A valine on one helix of the target, a SPOR domain-containing protein from Rhodobacterales, sits where the starting nanobody's CDR1 and CDR3 meet. The structures and binding outcomes here are all computed; nothing has been measured.

Target: MKASLSAEDAAVTAAIDAVSRQLSAAVTREVPADTIPKGTRLVQLGAFDSPEIAREQWDKLNRRFAVYLGSKDRVVQKATSGGRVFYRLRAMGFEDIADARRFCSALVSEKADCIPVVTR

Starting nanobody: QVQLVESGGGLVQAGGSLRLSCAASGSISSVNFMGWYRQAPGKERELVAAIINGDFPYYADSVKGRFTISRDNAKNTVYLQMNSLKPEDTAVYYCNFRRLGNGLNPAGAPDYWGKGTPVTVSS

Structure prediction before any mutation:
Amino acid sequence: MKASLSAEDAAVTAAIDAVSRQLSAAVTREVPADTIPKGTRLVQLGAFDSPEIAREQWDKLNRRFAVYLGSKDRVVQKATSGGRVFYRLRAMGFEDIADARRFCSALVSEKADCIPVVTR
Amino acid sequence: QVQLVESGGGLVQAGGSLRLSCAASGSISSVNFMGWYRQAPGKERELVAAIINGDFPYYADSVKGRFTISRDNAKNTVYLQMNSLKPEDTAVYYCNFRRLGNGLNPAGAPDYWGKGTPVTVSS
Repeated sequence: MKASLSAEDAAVTAAIDAVSRQLSAAVTREVPADTIPKGTRLVQLGAFDSPEIAREQWDKLNRRFAVYLGSKDRVVQKATSGGRVFYRLRAMGFEDIADARRFCSALVSEKADCIPVVTR
Repeated sequence: QVQLVESGGGLVQAGGSLRLSCAASGSISSVNFMGWYRQAPGKERELVAAIINGDFPYYADSVKGRFTISRDNAKNTVYLQMNSLKPEDTAVYYCNFRRLGNGLNPAGAPDYWGKGTPVTVSS
């Protein structure tokens, strides 16, 4: 049984939805992975078979988590393991590792994948 | 016990400006929604502006372009700069801080309200 929403609660929900739509419609900034300095704090959101699939996943996540992702830059990083090529989806724009951990805690609590990482 | 205190209201002529302030009387932790509501006589209380998750401003269509919400990062204080005021902006303005749950869910979330500050805009 869910608690009924007050008029004030409904207004908060509507405001968050409006801001989320505006943030989701904004053009995503993508930073090339090879320009990112070593030691940069990122989060990893998943690994995928192509850069197109990684970008599609970003769009899905941004629709769900616009107030968290809306200020972050998308990073799609090509990687190889065992001779297989894959693409890491990452987000950039964290002030420190504690900031990245808070971001991931919010996503993980909503059953989305997120791991803080540091570039090497 | 934490209370919010609004100030800066008053009587102003149409076209004028007012700056409302809202300060916490005590320590408020983990607030992630800071908003201003208004209620005119005979009308429902409406949300006019908010800062969502500390970063993202929201404005109702009726005030967009005229009102600016801001906060002091070092203090638990939020401001509403109201420019180009109109008689229809006449209302009691209330400050509301909330600690929204995961996914910014307002249901059951603790909140704090001020007593309100009256604003009258004369033609």

Numbering is sequential along each chain, not an antibody scheme. That valine is the target's Val12, with acidic Glu8 and Asp9 a turn before it and nonpolar Ala15, Ile16 and Val19 beyond. Every swap is made in the binder and compared with the incumbent, the best design so far.

## Trial 1: CDR2 and CDR3

Y58D/A107P gives a large predicted loss. Binder Tyr58 lies against target Ala15, Ala18 and Val19, while Ala107 only grazes target Leu5 and Asp9. The variant has no reliable binding geometry. Aspartate probably suits that nonpolar patch poorly, though proline could also distort CDR3.

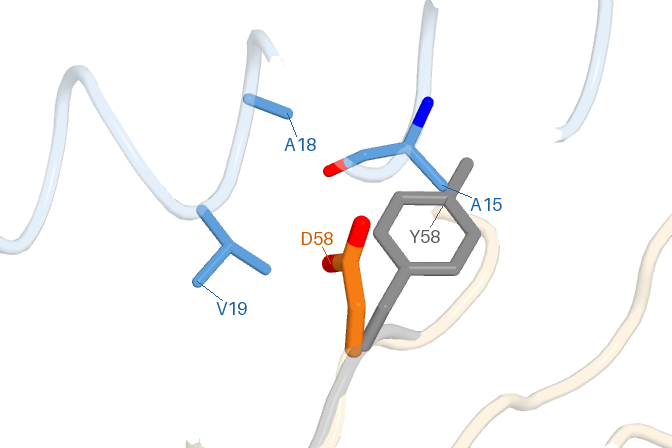
Y58D overlaid on the earlier pose by target Ala15, Ala18 and Val19, with old side chains gray, new ones orange and target residues blue in all close-ups. Throughout, dashed lines are the polar contacts of just the one model drawn; the text goes by what most predictions agree on, which may be fewer bonds.

## Trial 2: CDR3

With R98Y/G103H, the predicted loss is large. Binder Arg98 forms a salt bridge with target Asp9 and leans on Val12; Gly103 just reaches target Glu110. No convincing complex remains. Removing a positive charge beside the acidic residues is a plausible cause, but the histidine may contribute.

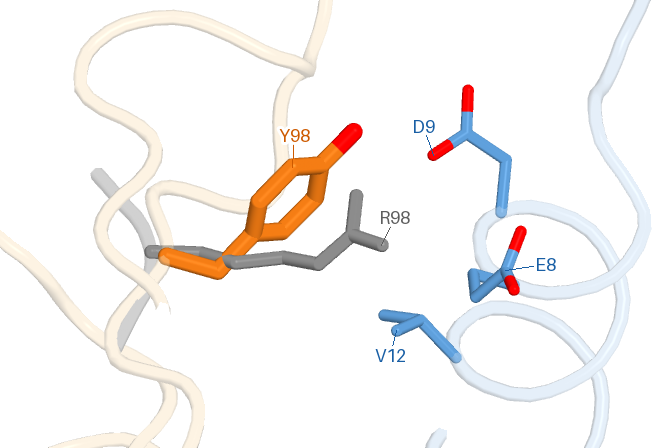
R98Y overlaid on the earlier pose by target Glu8, Asp9 and Val12.

## Trial 3: CDR2

I52S/N53D also brings a large predicted loss. Binder Ile52 covers target Ala15, Ile16 and Val19, and Asn53 skims target Val67 and Tyr68. The variant's placement is uncertain. Serine offers less hydrophobic surface and aspartate puts charge beside nonpolar groups, so either could be responsible.

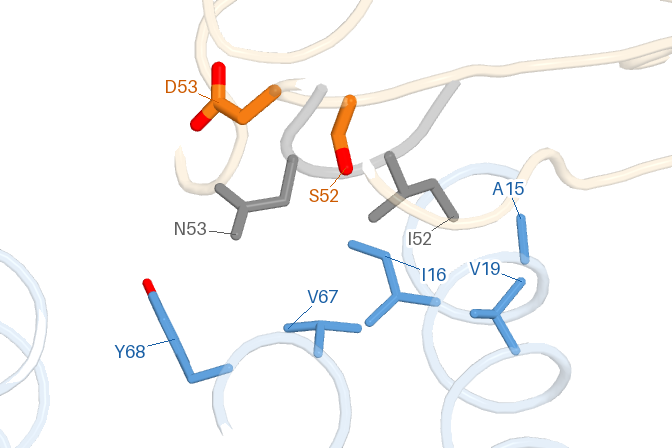
I52S/N53D overlaid on the earlier pose by target Ala15, Ile16, Val19, Val67 and Tyr68.

## Trial 4: CDR3

L100V/P106H leads to a large predicted loss. Binder Leu100 and Pro106 both rest on target Val12, with the proline also meeting Asp9. The variant finds no dependable fit, perhaps because valine has less reach or because histidine lacks proline's compact, loop-stiffening ring.

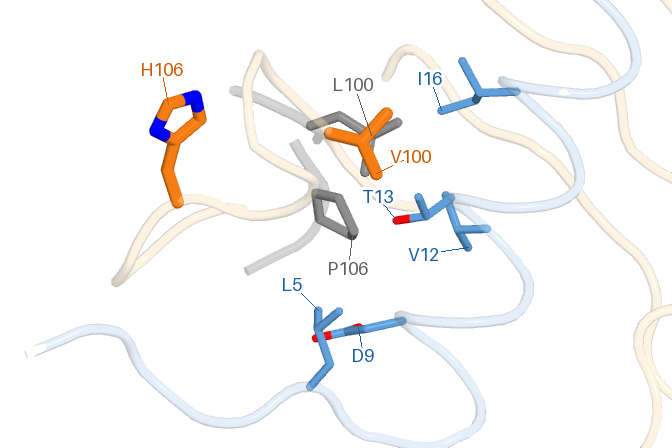
L100V/P106H overlaid on the earlier pose by target Asp9, Val12 and Ile16.

## Trial 5: CDR2 and CDR3

For Y58R/L104T, the result is a large predicted loss. Binder Tyr58 covers the target's Ala15, Ala18 and Val19, and Leu104 spans its Ile16 and Val67. Both swaps put more polar groups against hydrophobic surface, which may explain why no credible complex emerges.

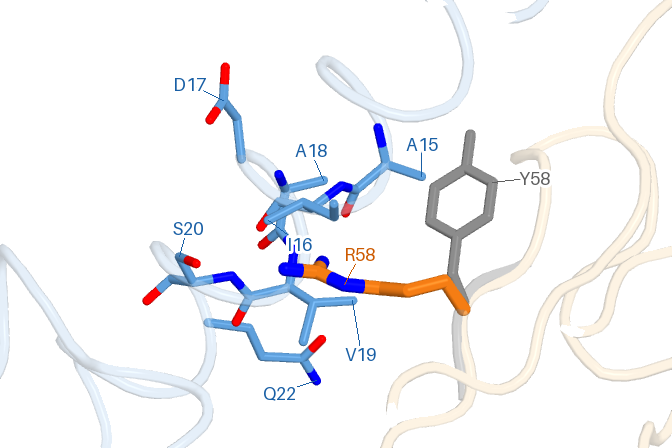
Y58R overlaid on the earlier pose by target Ala15, Ala18 and Val19.

## Trial 6: CDR2 and CDR3

F56V/R98K yields a predicted gain and becomes the incumbent. Binder Val56 keeps phenylalanine's contacts with target Val19, Leu23 and Val67 but leaves Ser71. Lys98 stays on target Val12 and moves the salt bridge from Asp9 to Glu8.

Elsewhere, binder Asn53 settles against target Tyr68, Asp55 pairs with target Lys72, and the Gly103 backbone hydrogen-bonds to target Glu110, while Tyr58 leaves target Ala18. The smaller side chains may let the loops seat differently, but this trial cannot divide the credit.

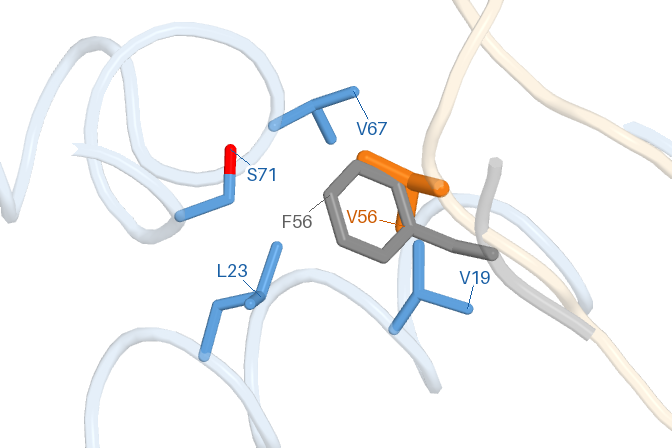
F56V beside target Val19, Leu23, Val67 and Ser71.

## Trial 7: CDR3

G103D alone causes a large predicted loss. The incumbent's Gly103 backbone hydrogen-bonds to target Glu110, whereas the variant has no trustworthy placement. Repulsion between neighbouring carboxylates is the likely reason.

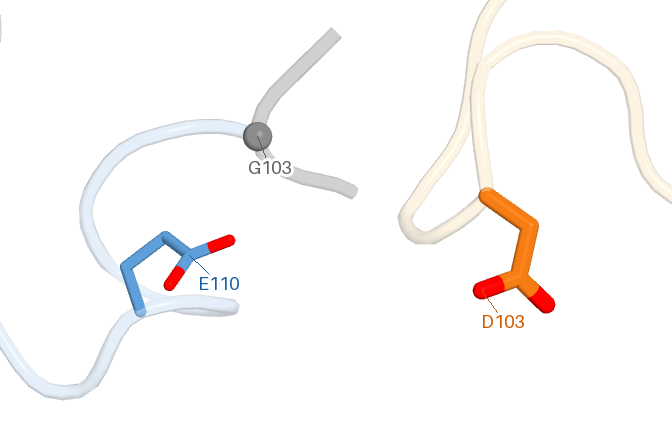
G103D overlaid on the earlier pose by target Glu110.

## Trial 8: CDR3

D111R leaves predicted binding essentially unchanged, so the incumbent stays. Binder Asp111 sits near the like-charged target Glu8, and arginine replaces that mismatch with salt bridges to Glu8 and Asp9. The contacts suggest a benefit that never appears; exposed salt bridges often add little because water competes for the charges.

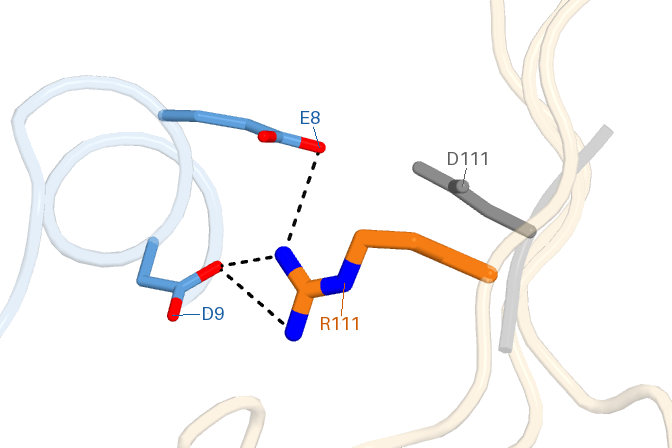
D111R beside target Glu8 and Asp9.

## Trial 9: CDR2 and CDR3

A large predicted loss follows I52T/N102L. Binder Ile52 lies on target Ala15, Ile16 and Val19, while Asn102 brushes target Ser109 and Glu110. The variant cannot be placed with confidence. As in trial 3, position 52 becomes smaller and more polar, which may hurt, but again a second swap clouds the cause.

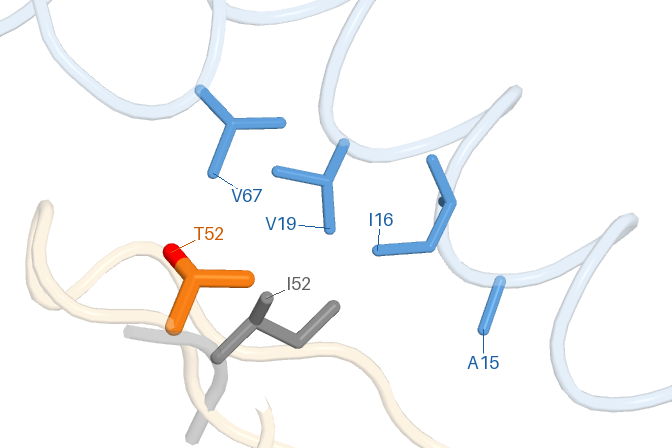
I52T beside target Ala15, Ile16, Val19 and Val67.

## Trial 10: CDR2 and CDR3

V56F/D111S produces a predicted loss. Binder Phe56 keeps target Val19, Leu23 and Val67 and adds Gly70 and Ser71, while Ser111 makes no lasting contact. Binder Asn53 now touches target Val67 and hydrogen-bonds to its backbone. However, Asp55 trades its salt bridge with target Lys72 for a hydrogen bond to Ser71, and Tyr58 leaves target Val19. The bulky ring may displace its CDR2 neighbours, although the serine is not cleared.

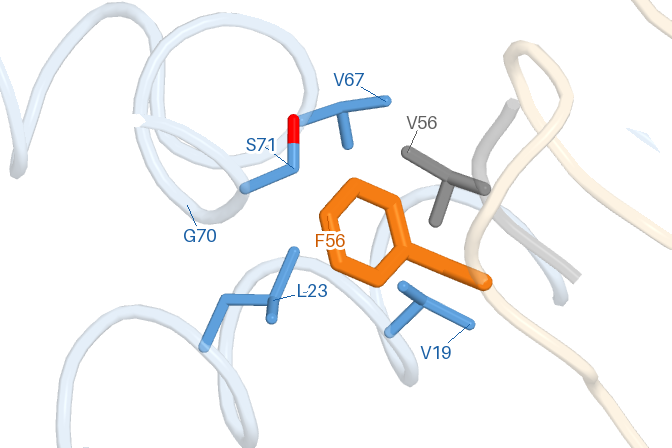
V56F beside target Val19, Leu23, Val67, Gly70 and Ser71.

## Trial 11: CDR3

L104Y/D111E comes out as a predicted loss. Binder Tyr104 retains leucine's contacts with target Ile16, Val67 and Tyr68 and adds a hydrogen bond to Tyr68. Glu111 has no stable partner. Binder Tyr58 regains target Ala18, and Asn73 and Asn102 hydrogen-bond to target Glu95 and Ser109, respectively. These contacts do not explain the loss.

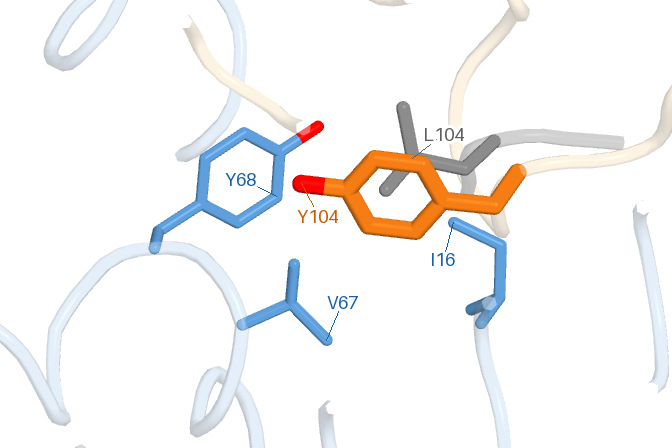
L104Y beside target Ile16, Val67 and Tyr68.

## Trial 12: CDR3

L100I/P106Y results in a large predicted loss. Binder Leu100 and Pro106 share target Val12, and once they are replaced no reliable arrangement is found. Isoleucine is the milder change, so tyrosine's bulk or the missing proline looks the likelier cause.

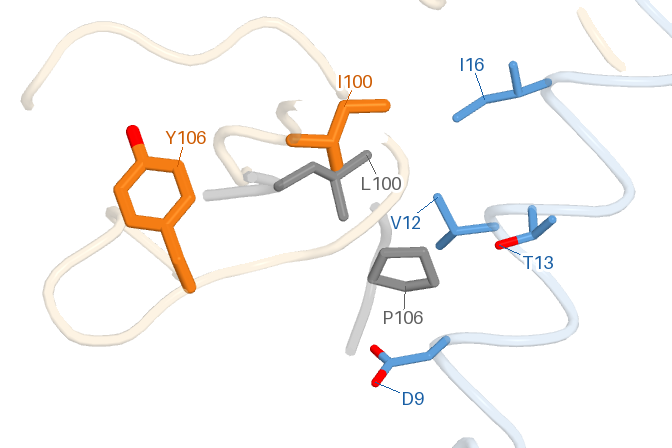
L100I/P106Y beside target Asp9, Val12, Thr13 and Ile16.

## Trial 13: CDR3

On its own, P106K gives a large predicted loss. Binder Pro106 nestles against target Asp9 and Val12. Lysine could in principle pair with Asp9, yet no convincing complex forms. Together with the histidine and tyrosine variants, this suggests that proline's shape or backbone restraint matters here.

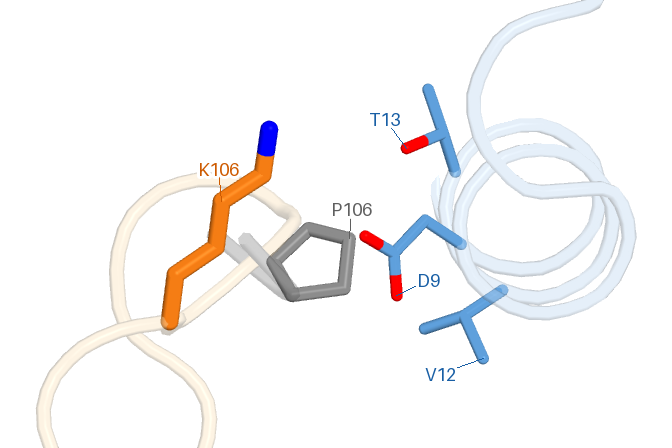
P106K overlaid on the earlier pose by target Asp9, Val12 and Thr13.

## Trial 14: CDR2 and CDR3

P57V/G103L delivers a predicted gain, and both swaps enter the incumbent. Binder position 57 only grazes target Val19, before and after. Leu103 replaces glycine's backbone hydrogen bond with side-chain packing against target Glu110, so aspartate's problem in trial 7 was probably charge rather than size.

Binder Asp55 gains a hydrogen bond to target Ser71, and Asn102 a backbone hydrogen bond to target Tyr68. Ile52 shifts from target Ile16 and Val19 to Val67, and Leu100 loosens from target Val12. Either swap could drive this rearrangement.

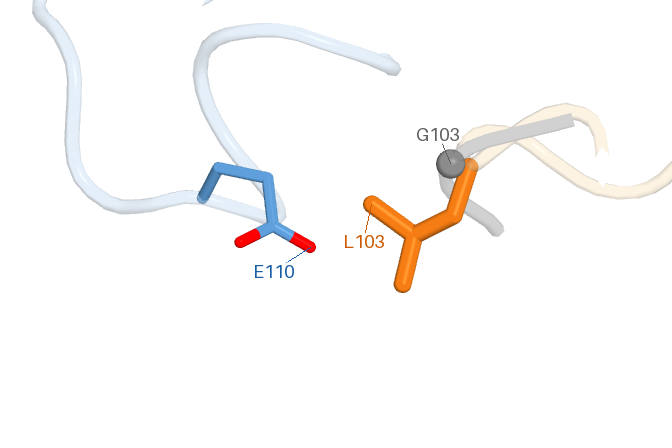
G103L beside target Glu110.

## Trial 15: CDR3

The reversion K98R brings a large predicted loss. In this incumbent, binder Lys98 rests on target Val12 without a steady salt bridge, and arginine leaves the complex poorly defined. Arginine was accommodated in the starting design, so its broader tip may be a misfit specifically for the rearranged interface.

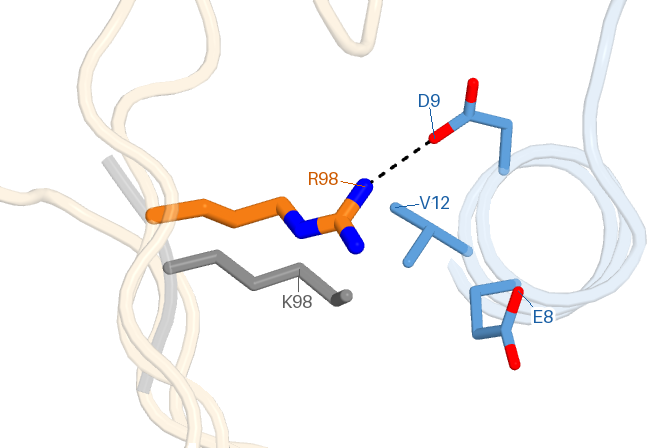
K98R beside target Glu8, Asp9 and Val12.

## Trial 16: CDR1

F33W earns a predicted gain and becomes the incumbent. Binder Phe33 touches target Val12, while tryptophan keeps that contact and extends to Ala15. Binder Ile52 and Val56 both lose contact with target Val67. The larger ring probably covers more of the helix, and the small alanine leaves it room.

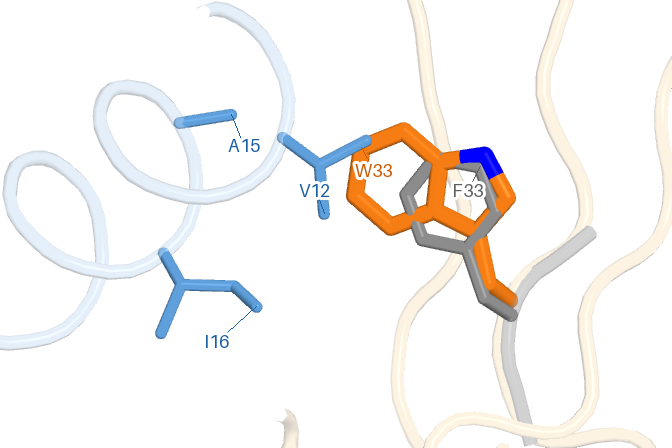
F33W beside target Val12, Ala15 and Ile16.

## What the predictions favor

The best design carries F33W/F56V/P57V/R98K/G103L, a large predicted gain over the start, with a confidently modelled interface.

Final nanobody: QVQLVESGGGLVQAGGSLRLSCAASGSISSVNWMGWYRQAPGKERELVAAIINGDVVYYADSVKGRFTISRDNAKNTVYLQMNSLKPEDTAVYYCNFKRLGNLLNPAGAPDYWGKGTPVTVSS

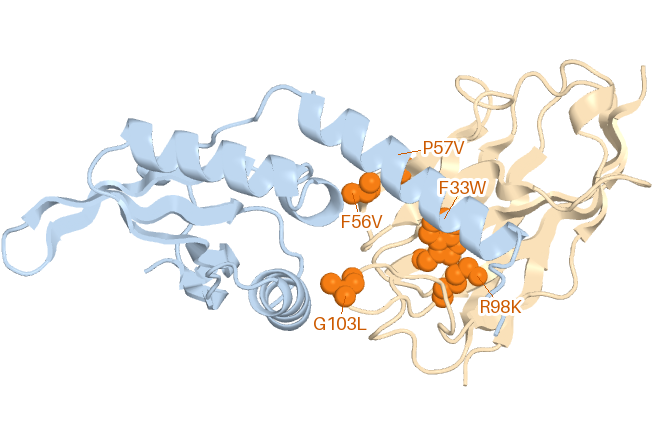
The final complex, with the target pale blue, the binder pale orange and side chains that differ from the start as orange spheres.

The predictions favor close nonpolar cover of target Val12 by binder Trp33, Leu100, Pro106 and Lys98. Single swaps give the firmest support to tryptophan at 33, proline at 106 and, in the later interface, lysine over arginine at 98.

Further along, the target's Ala15 to Leu23 stretch suits binder Tyr58 and a compact Val56, while binder Leu104 spans target Ile16, Val67 and Tyr68. At the edges, binder Asp55 meets target Ser71 and Lys72, and an uncharged Leu103 lies against target Glu110.

Avoid an acid at binder position 103 and be wary of replacing Pro106. Smaller polar or charged residues at 52, 58 and 104 also look unfavorable, though they were only tried alongside other swaps. Extra salt bridges to target Glu8 and Asp9 from position 111 bring no clear predicted benefit.